The target was an acyl-CoA thioesterase from a Bacteroidota bacterium.

Target sequence: MNPYRHKTPIQIRFKDIDKLGHVNNANHVTYFELARVDYFHALTTDGIKIDWINEGVILAKIEMEYKQPILLEDKLFVYTWVSRMGSKSFDMSCSIVRMIDGVEVEAAKGLAIVVCFNYKTNQSIAIPERWKVKMLGS

Starting minibinder: GPPIFYVIPFKENGKTLAVVLGPKDGENFDEELVKEIAEAMEDGITTDFDEDSEEYKQYIEALEQMAEELDMDFKIIDLN

Structure prediction before any mutation:
Amino acid sequence: MNPYRHKTPIQIRFKDIDKLGHVNNANHVTYFELARVDYFHALTTDGIKIDWINEGVILAKIEMEYKQPILLEDKLFVYTWVSRMGSKSFDMSCSIVRMIDGVEVEAAKGLAIVVCFNYKTNQSIAIPERWKVKMLGS
Amino acid sequence: GPPIFYVIPFKENGKTLAVVLGPKDGENFDEELVKEIAEAMEDGITTDFDEDSEEYKQYIEALEQMAEELDMDFKIIDLN
């Protein structure tokens, strides 16, 4: 199956820009986080709220590979998808892309390990089955 | 919204540490909770920095900026 690939537009802010005119690398992490939140909204359809207390998530790891600078004027998108599925955790991968003359150019790649967690019991839990249906695509 | 925590384990100079981001007005972080989360990752901690490396400094600065953007508390916890 092809995993569900989600596209999130990102608003670059003036405060994101360093002295060299580039988006500071710290902001790539924030863009990925915003895209992960957007991804989770897409898992829940028809206005069903996510029960973040009993079926919550914790970011357990994040890695970024920076390939080229991002500029203030860029039209920016983040693609996210599940790239590995474990028992109580899954990997989310991202591609941060610049739109240059109608062509998407990858500026960065990211990986996050997400742990499923019950905040009432303070225990890790299995990935909710209803999430897997969309995560796995097709 | 729901309470949100980020737990990011890593290694520095042979020590296992975790950056923890949490709500400013929320409950305190618990070392046992952080260890439970790290164990649930199931793949070991692969981010490993040399002592005082530039890569380590940049990594920590990025996470501090993330905490600032999200209006969250930032802490580093020793898990050894």

All structures and outcomes here were computed, and none was confirmed by experiment.

## Mutant 1: V7I and E36R

V7I enlarged a side chain in the binder's first strand, and E36R reversed a charge in its first helix. Neither original residue had assignable contacts, because the starting design, which served as the baseline, could not be placed reliably on the target. Given these substitutions, predicted binding dropped. The mutant could not be placed either, so no contacts explained the drop, and it was discarded.

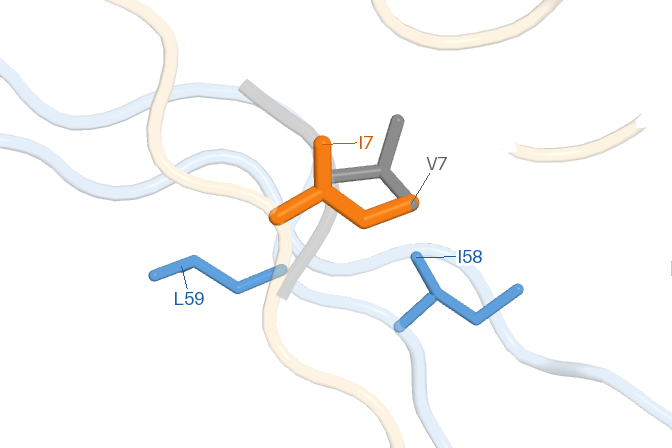
V7I near target I58 and L59, with the old side chain in gray, the new one in orange and target residues in blue. Dashes in these pictures mark polar contacts in a single prediction; the text counts only contacts that most of the models share.

## Mutant 2: E42D and Q65R

E42D shortened an acidic side chain in a binder loop, and Q65R added a positive charge to the second helix. Neither E42 nor Q65 had a known partner. The predicted consequence was roughly unchanged binding. The model still found no convincing way to dock the binder, and the baseline stayed.

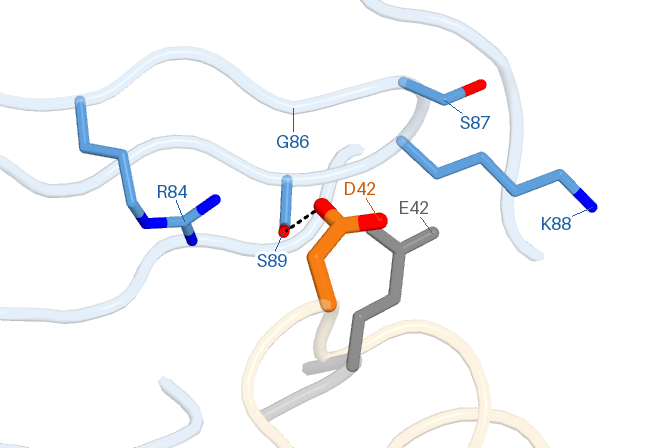
E42D with target R84, G86, S87, K88 and S89.

## Mutant 3: F5I and E42R

F5I replaced an aromatic ring in the first strand with a branched aliphatic group, and E42R made the loop position basic. The contacts of both original residues were undefined. When introduced together, the substitutions impaired predicted binding. The binder's position remained uncertain, leaving no structural explanation, and neither was kept.

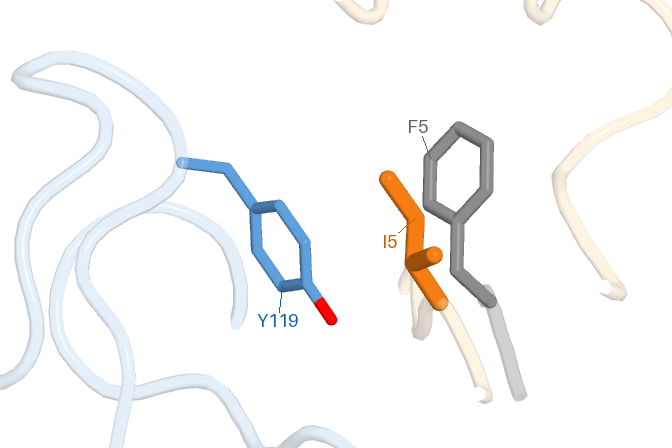
F5I with target Y119.

## Mutant 4: V7L and I37E

V7L lengthened the strand residue, and I37E put a charge at a hydrophobic position in the first helix. Again, the old residues had no established contacts. Predicted binding fell, and the starting design remained the baseline. Burying a glutamate is generally costly, but with two changes and no dependable complex, that was only one possible cause.

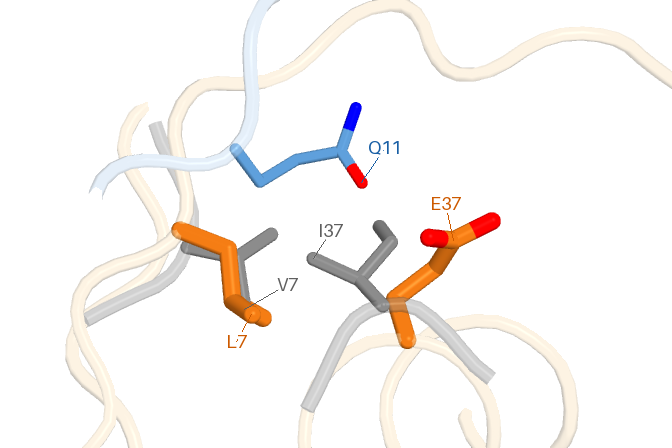
V7L and I37E near target Q11, with the old binder laid onto the new pose.

## Mutant 5: P2F and L63Y

P2F placed an aromatic ring in the loop at the binder's N-terminus, and L63Y placed another in the second helix. Neither P2 nor L63 had a defined partner. The consequence was greatly strengthened predicted binding, and this mutant became the baseline.

The binder now adopted a well-defined pose. Its F2 packed against target W52, while its Y63 lay against target I62 and hydrogen-bonded to that residue's backbone. A phenyl ring offers tryptophan a broad nonpolar surface, and tyrosine can combine packing with a hydrogen bond. Either or both could have helped settle the binder.

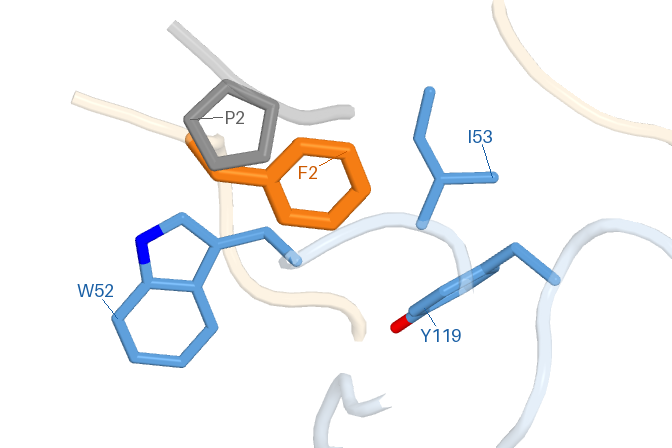
P2F with target W52, I53 and Y119.

## Mutant 6: E69D

E69D shortened an acid in the second helix that had formed a salt bridge with target R13. It had essentially no effect on predicted binding and was not kept. D69 lost the bridge and rested against target A26 instead. Either the new contact compensated or the salt bridge had contributed little, as is common for ion pairs exposed to water.

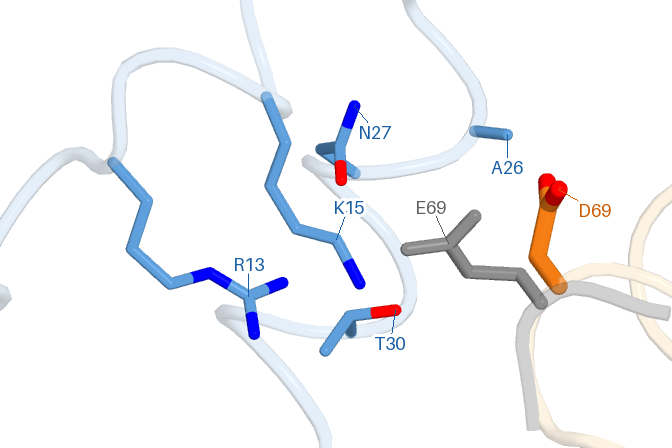
E69D with target R13, K15, A26, N27 and T30.

## Mutant 7: E36T

E36T changed a first-helix glutamate that had packed against target Q123 and S124 and hydrogen-bonded to both the backbone and side chain of S124. Predicted binding dropped sharply, and the baseline was retained. The mutant could no longer be docked with confidence. Threonine was probably too short to reproduce the glutamate's hydrogen bonds, and its branched side chain is also less suited to a helix.

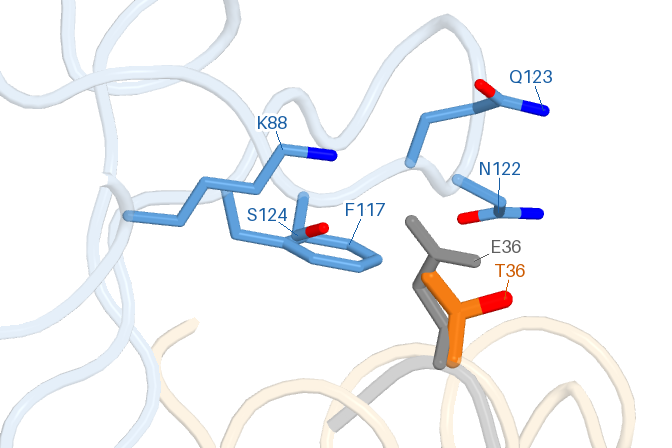
E36T laid onto the earlier design's pose, with target K88, F117, N122, Q123 and S124.

## Mutant 8: I8V

I8V trimmed one carbon from a first-strand residue that had touched target A60 and K61. The predicted consequence was about the same binding, so I8 stayed. V8 still met A60 but no longer reached K61, which suggested that the K61 contact mattered little.

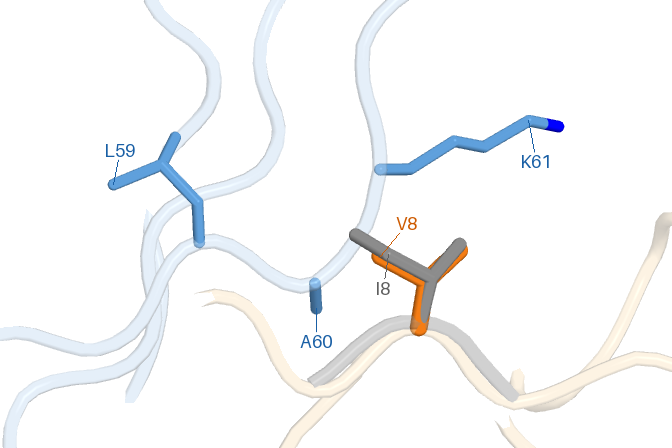
I8V with target L59, A60 and K61.

## Mutant 9: F5Y and D43N

F5Y added a hydroxyl to a strand residue that had packed against target Y119 and shared a backbone hydrogen bond with target L59. D43N neutralized a loop residue that had formed a salt bridge with target R84. Together they severely impaired predicted binding and were rejected.

Y5 touched target I53 and Y119 but lost the backbone bond, and N43 had no consistent partner. Binder M41 also came away from target I113, and binder Y63 from target I62. Disturbed strand pairing and the missing charge were both plausible causes that this mutant could not separate.

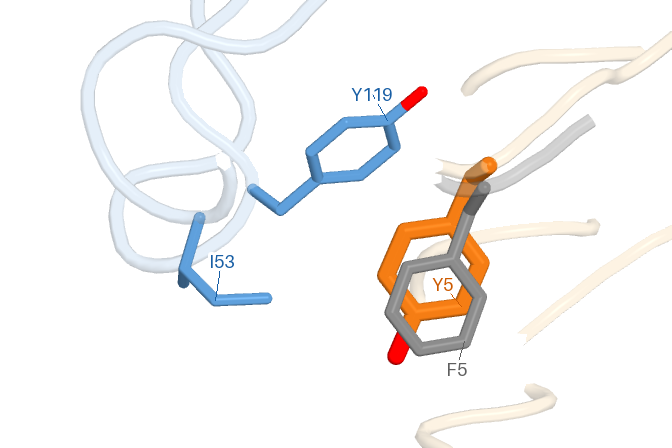
F5Y with target I53 and Y119, the old binder laid onto the new pose.

## Mutant 10: D43I

D43I replaced the same aspartate, the partner of target R84, with a hydrophobic residue. Predicted binding fell steeply, and D43 was retained.

I43 packed against target I113, and the surrounding loop changed its contacts. The backbone of binder M41 hydrogen-bonded to target R84 and S89, while binder E42 left target G86 and formed a salt bridge with R84. These gains evidently did not compensate. Together with D43N, this suggested that the loop sat best with an acid at position 43.

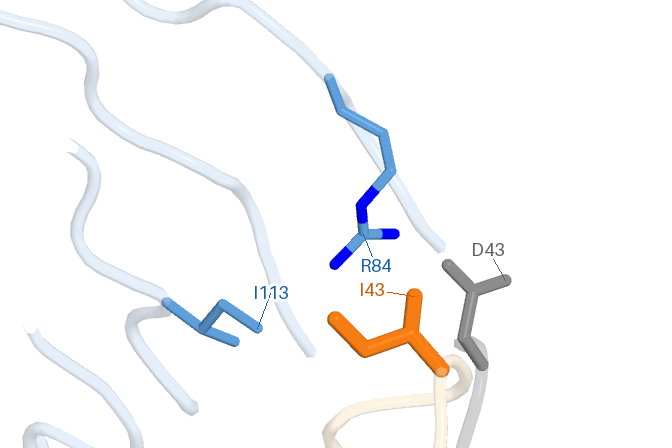
D43I with target R84 and I113.

## Mutant 11: E36F

E36F put an aromatic ring in place of the glutamate that had contacted target Q123 and hydrogen-bonded to target S124. The consequence was greatly weakened predicted binding, and the baseline stood. As with threonine, no reliable pose remained. Since both a small polar residue and a large nonpolar one failed, the likely requirement was a side chain able to reach S124 and accept its hydrogen bonds.

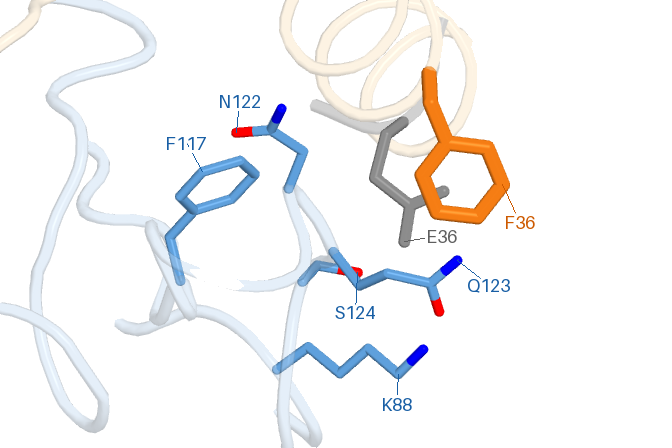
E36F laid onto the earlier design's pose, with target K88, F117, N122, Q123 and S124.

## Mutant 12: A40G and L70N

A40G removed the methyl group of a first-helix residue that had packed against target V115 and hydrogen-bonded through its backbone to target S89. L70N made polar a second-helix residue that had only grazed target T30 and E33. The pair badly impaired predicted binding and was discarded.

The binder lost its defined placement. Glycine may have loosened the helix and left a gap at V115, while asparagine may have disrupted packing around position 70. Neither effect was isolated.

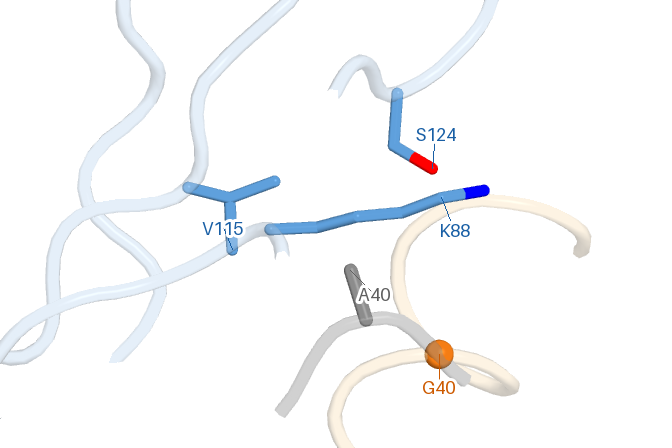
A40G laid onto the earlier design's pose, with target K88, V115 and S124.

## Mutant 13: E27P and Y63L

E27P put proline at a loop position that had no lasting contact with the target. Y63L restored the original leucine, removing the tyrosine that had packed against and hydrogen-bonded to target I62. Predicted binding rose, and this mutant became the baseline.

P27 made no stable contact either, and L63 merely brushed I62. Elsewhere, binder Y6 gained a hydrogen bond to target E33, and binder I8 lost touch with target K61. Proline may have stiffened the loop usefully, but the contacts did not establish which substitution helped. Y63 was dispensable in this background, which pointed indirectly to F2 as the more important change in mutant 5.

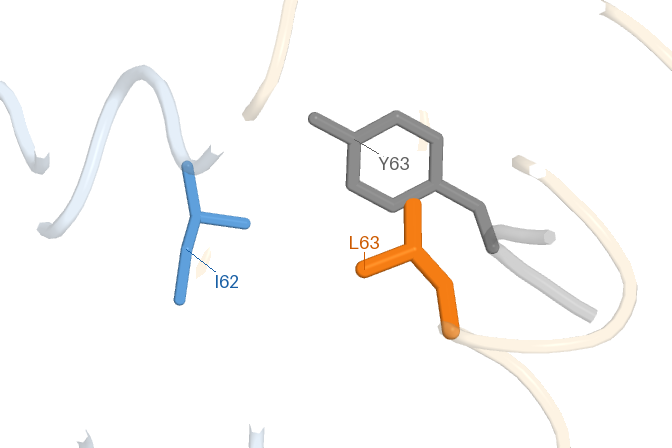
Y63L with target I62.

## Mutant 14: L70Y

L70Y enlarged the second-helix leucine, which had made only slight contact with target E33. The consequence was strengthened predicted binding, and the substitution joined the baseline.

Y70 packed against target T30. Farther away, binder P27 now met target Y119, and binder F29 met target I58 and F117. The larger ring probably filled space beside the target helix and may have seated the whole binder more closely.

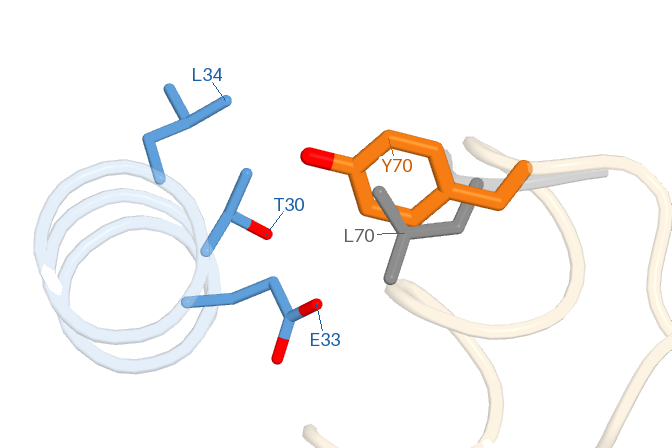
L70Y with target T30, E33 and L34.

## Mutant 15: V7T and E42P

V7T added polarity to a strand residue that had packed against target I58 and shared a backbone hydrogen bond with target L59. E42P replaced a loop residue that had lain against target R84 and G86 and hydrogen-bonded to the backbone of target S87. These substitutions strongly impaired predicted binding and were not kept.

T7 preserved the backbone bond but lost I58, and P42 had no persistent contact. Binder I8 gained contact with target L59, but binder P27 and F29 separated from target Y119 and F117, respectively. A hydroxyl beside a nonpolar patch and a proline constraining the loop could each have been responsible.

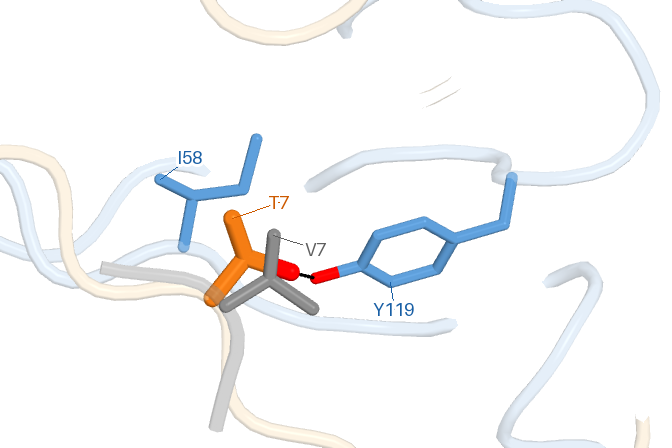
V7T with target I58 and Y119, the old binder laid onto the new pose.

## Mutant 16: P27V

P27V replaced the loop proline that had packed against target Y119. Predicted binding dropped sharply, so P27 stayed. V27 still touched Y119, while binder M41 gained a backbone hydrogen bond to target S89 and binder E42 lost its packing on target R84. These small shifts did not explain so large a loss. Proline's restraint on the loop may have mattered more than the contact itself.

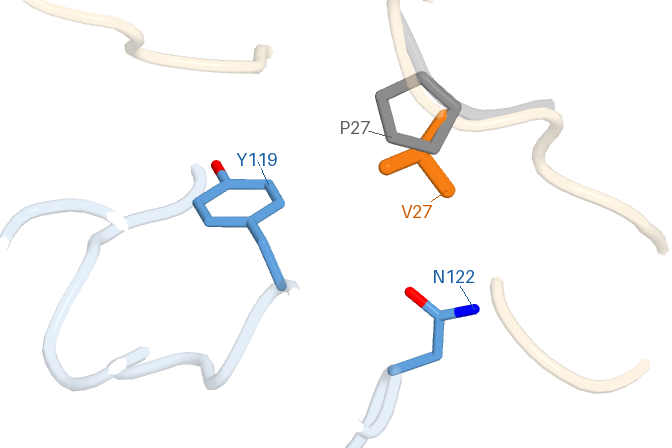
P27V with target Y119 and N122.

## Best design and target preferences

The best design was mutant 14, carrying P2F, E27P and L70Y. It had a confidently modelled interface and far better predicted binding than the start.

Final sequence: GFPIFYVIPFKENGKTLAVVLGPKDGPNFDEELVKEIAEAMEDGITTDFDEDSEEYKQYIEALEQMAEEYDMDFKIIDLN

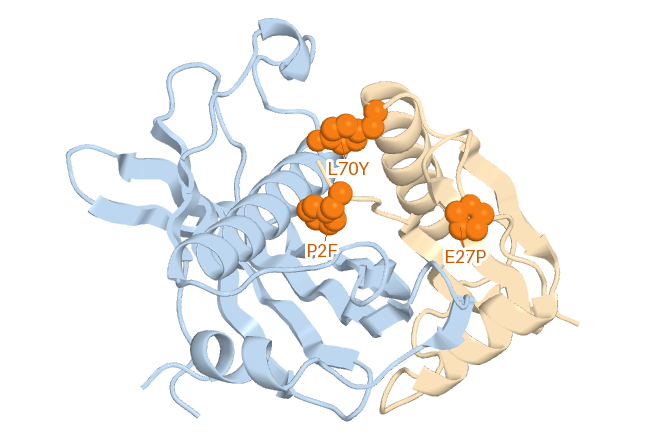
The final complex, with the target in pale blue, the binder in pale orange and side chains that differ from the start as orange spheres.

The predictions favored a binder strand paired with target L59 through the backbones of F5 and V7, with nonpolar side chains covering the surface nearby. Binder F2 met target V37 and W52, binder F5 and P27 met target Y119, and binder V7, F29, I37 and A40 covered target I58, V115 and F117 between them. Single substitutions supported proline at position 27 and tyrosine at position 70, beside target T30. Support for F2, F5, V7, I37 and A40 came only from contacts and paired substitutions.

The clearest polar preferences were glutamate at binder position 36, for target S124, and aspartate at 43, for target R84. Positions 8 and 69 tolerated slightly shorter side chains. The predictions argued against replacing E36, D43 or P27 and, less directly, against glycine at 40, proline at 42 and added polarity at 5, 7, 37 or 70.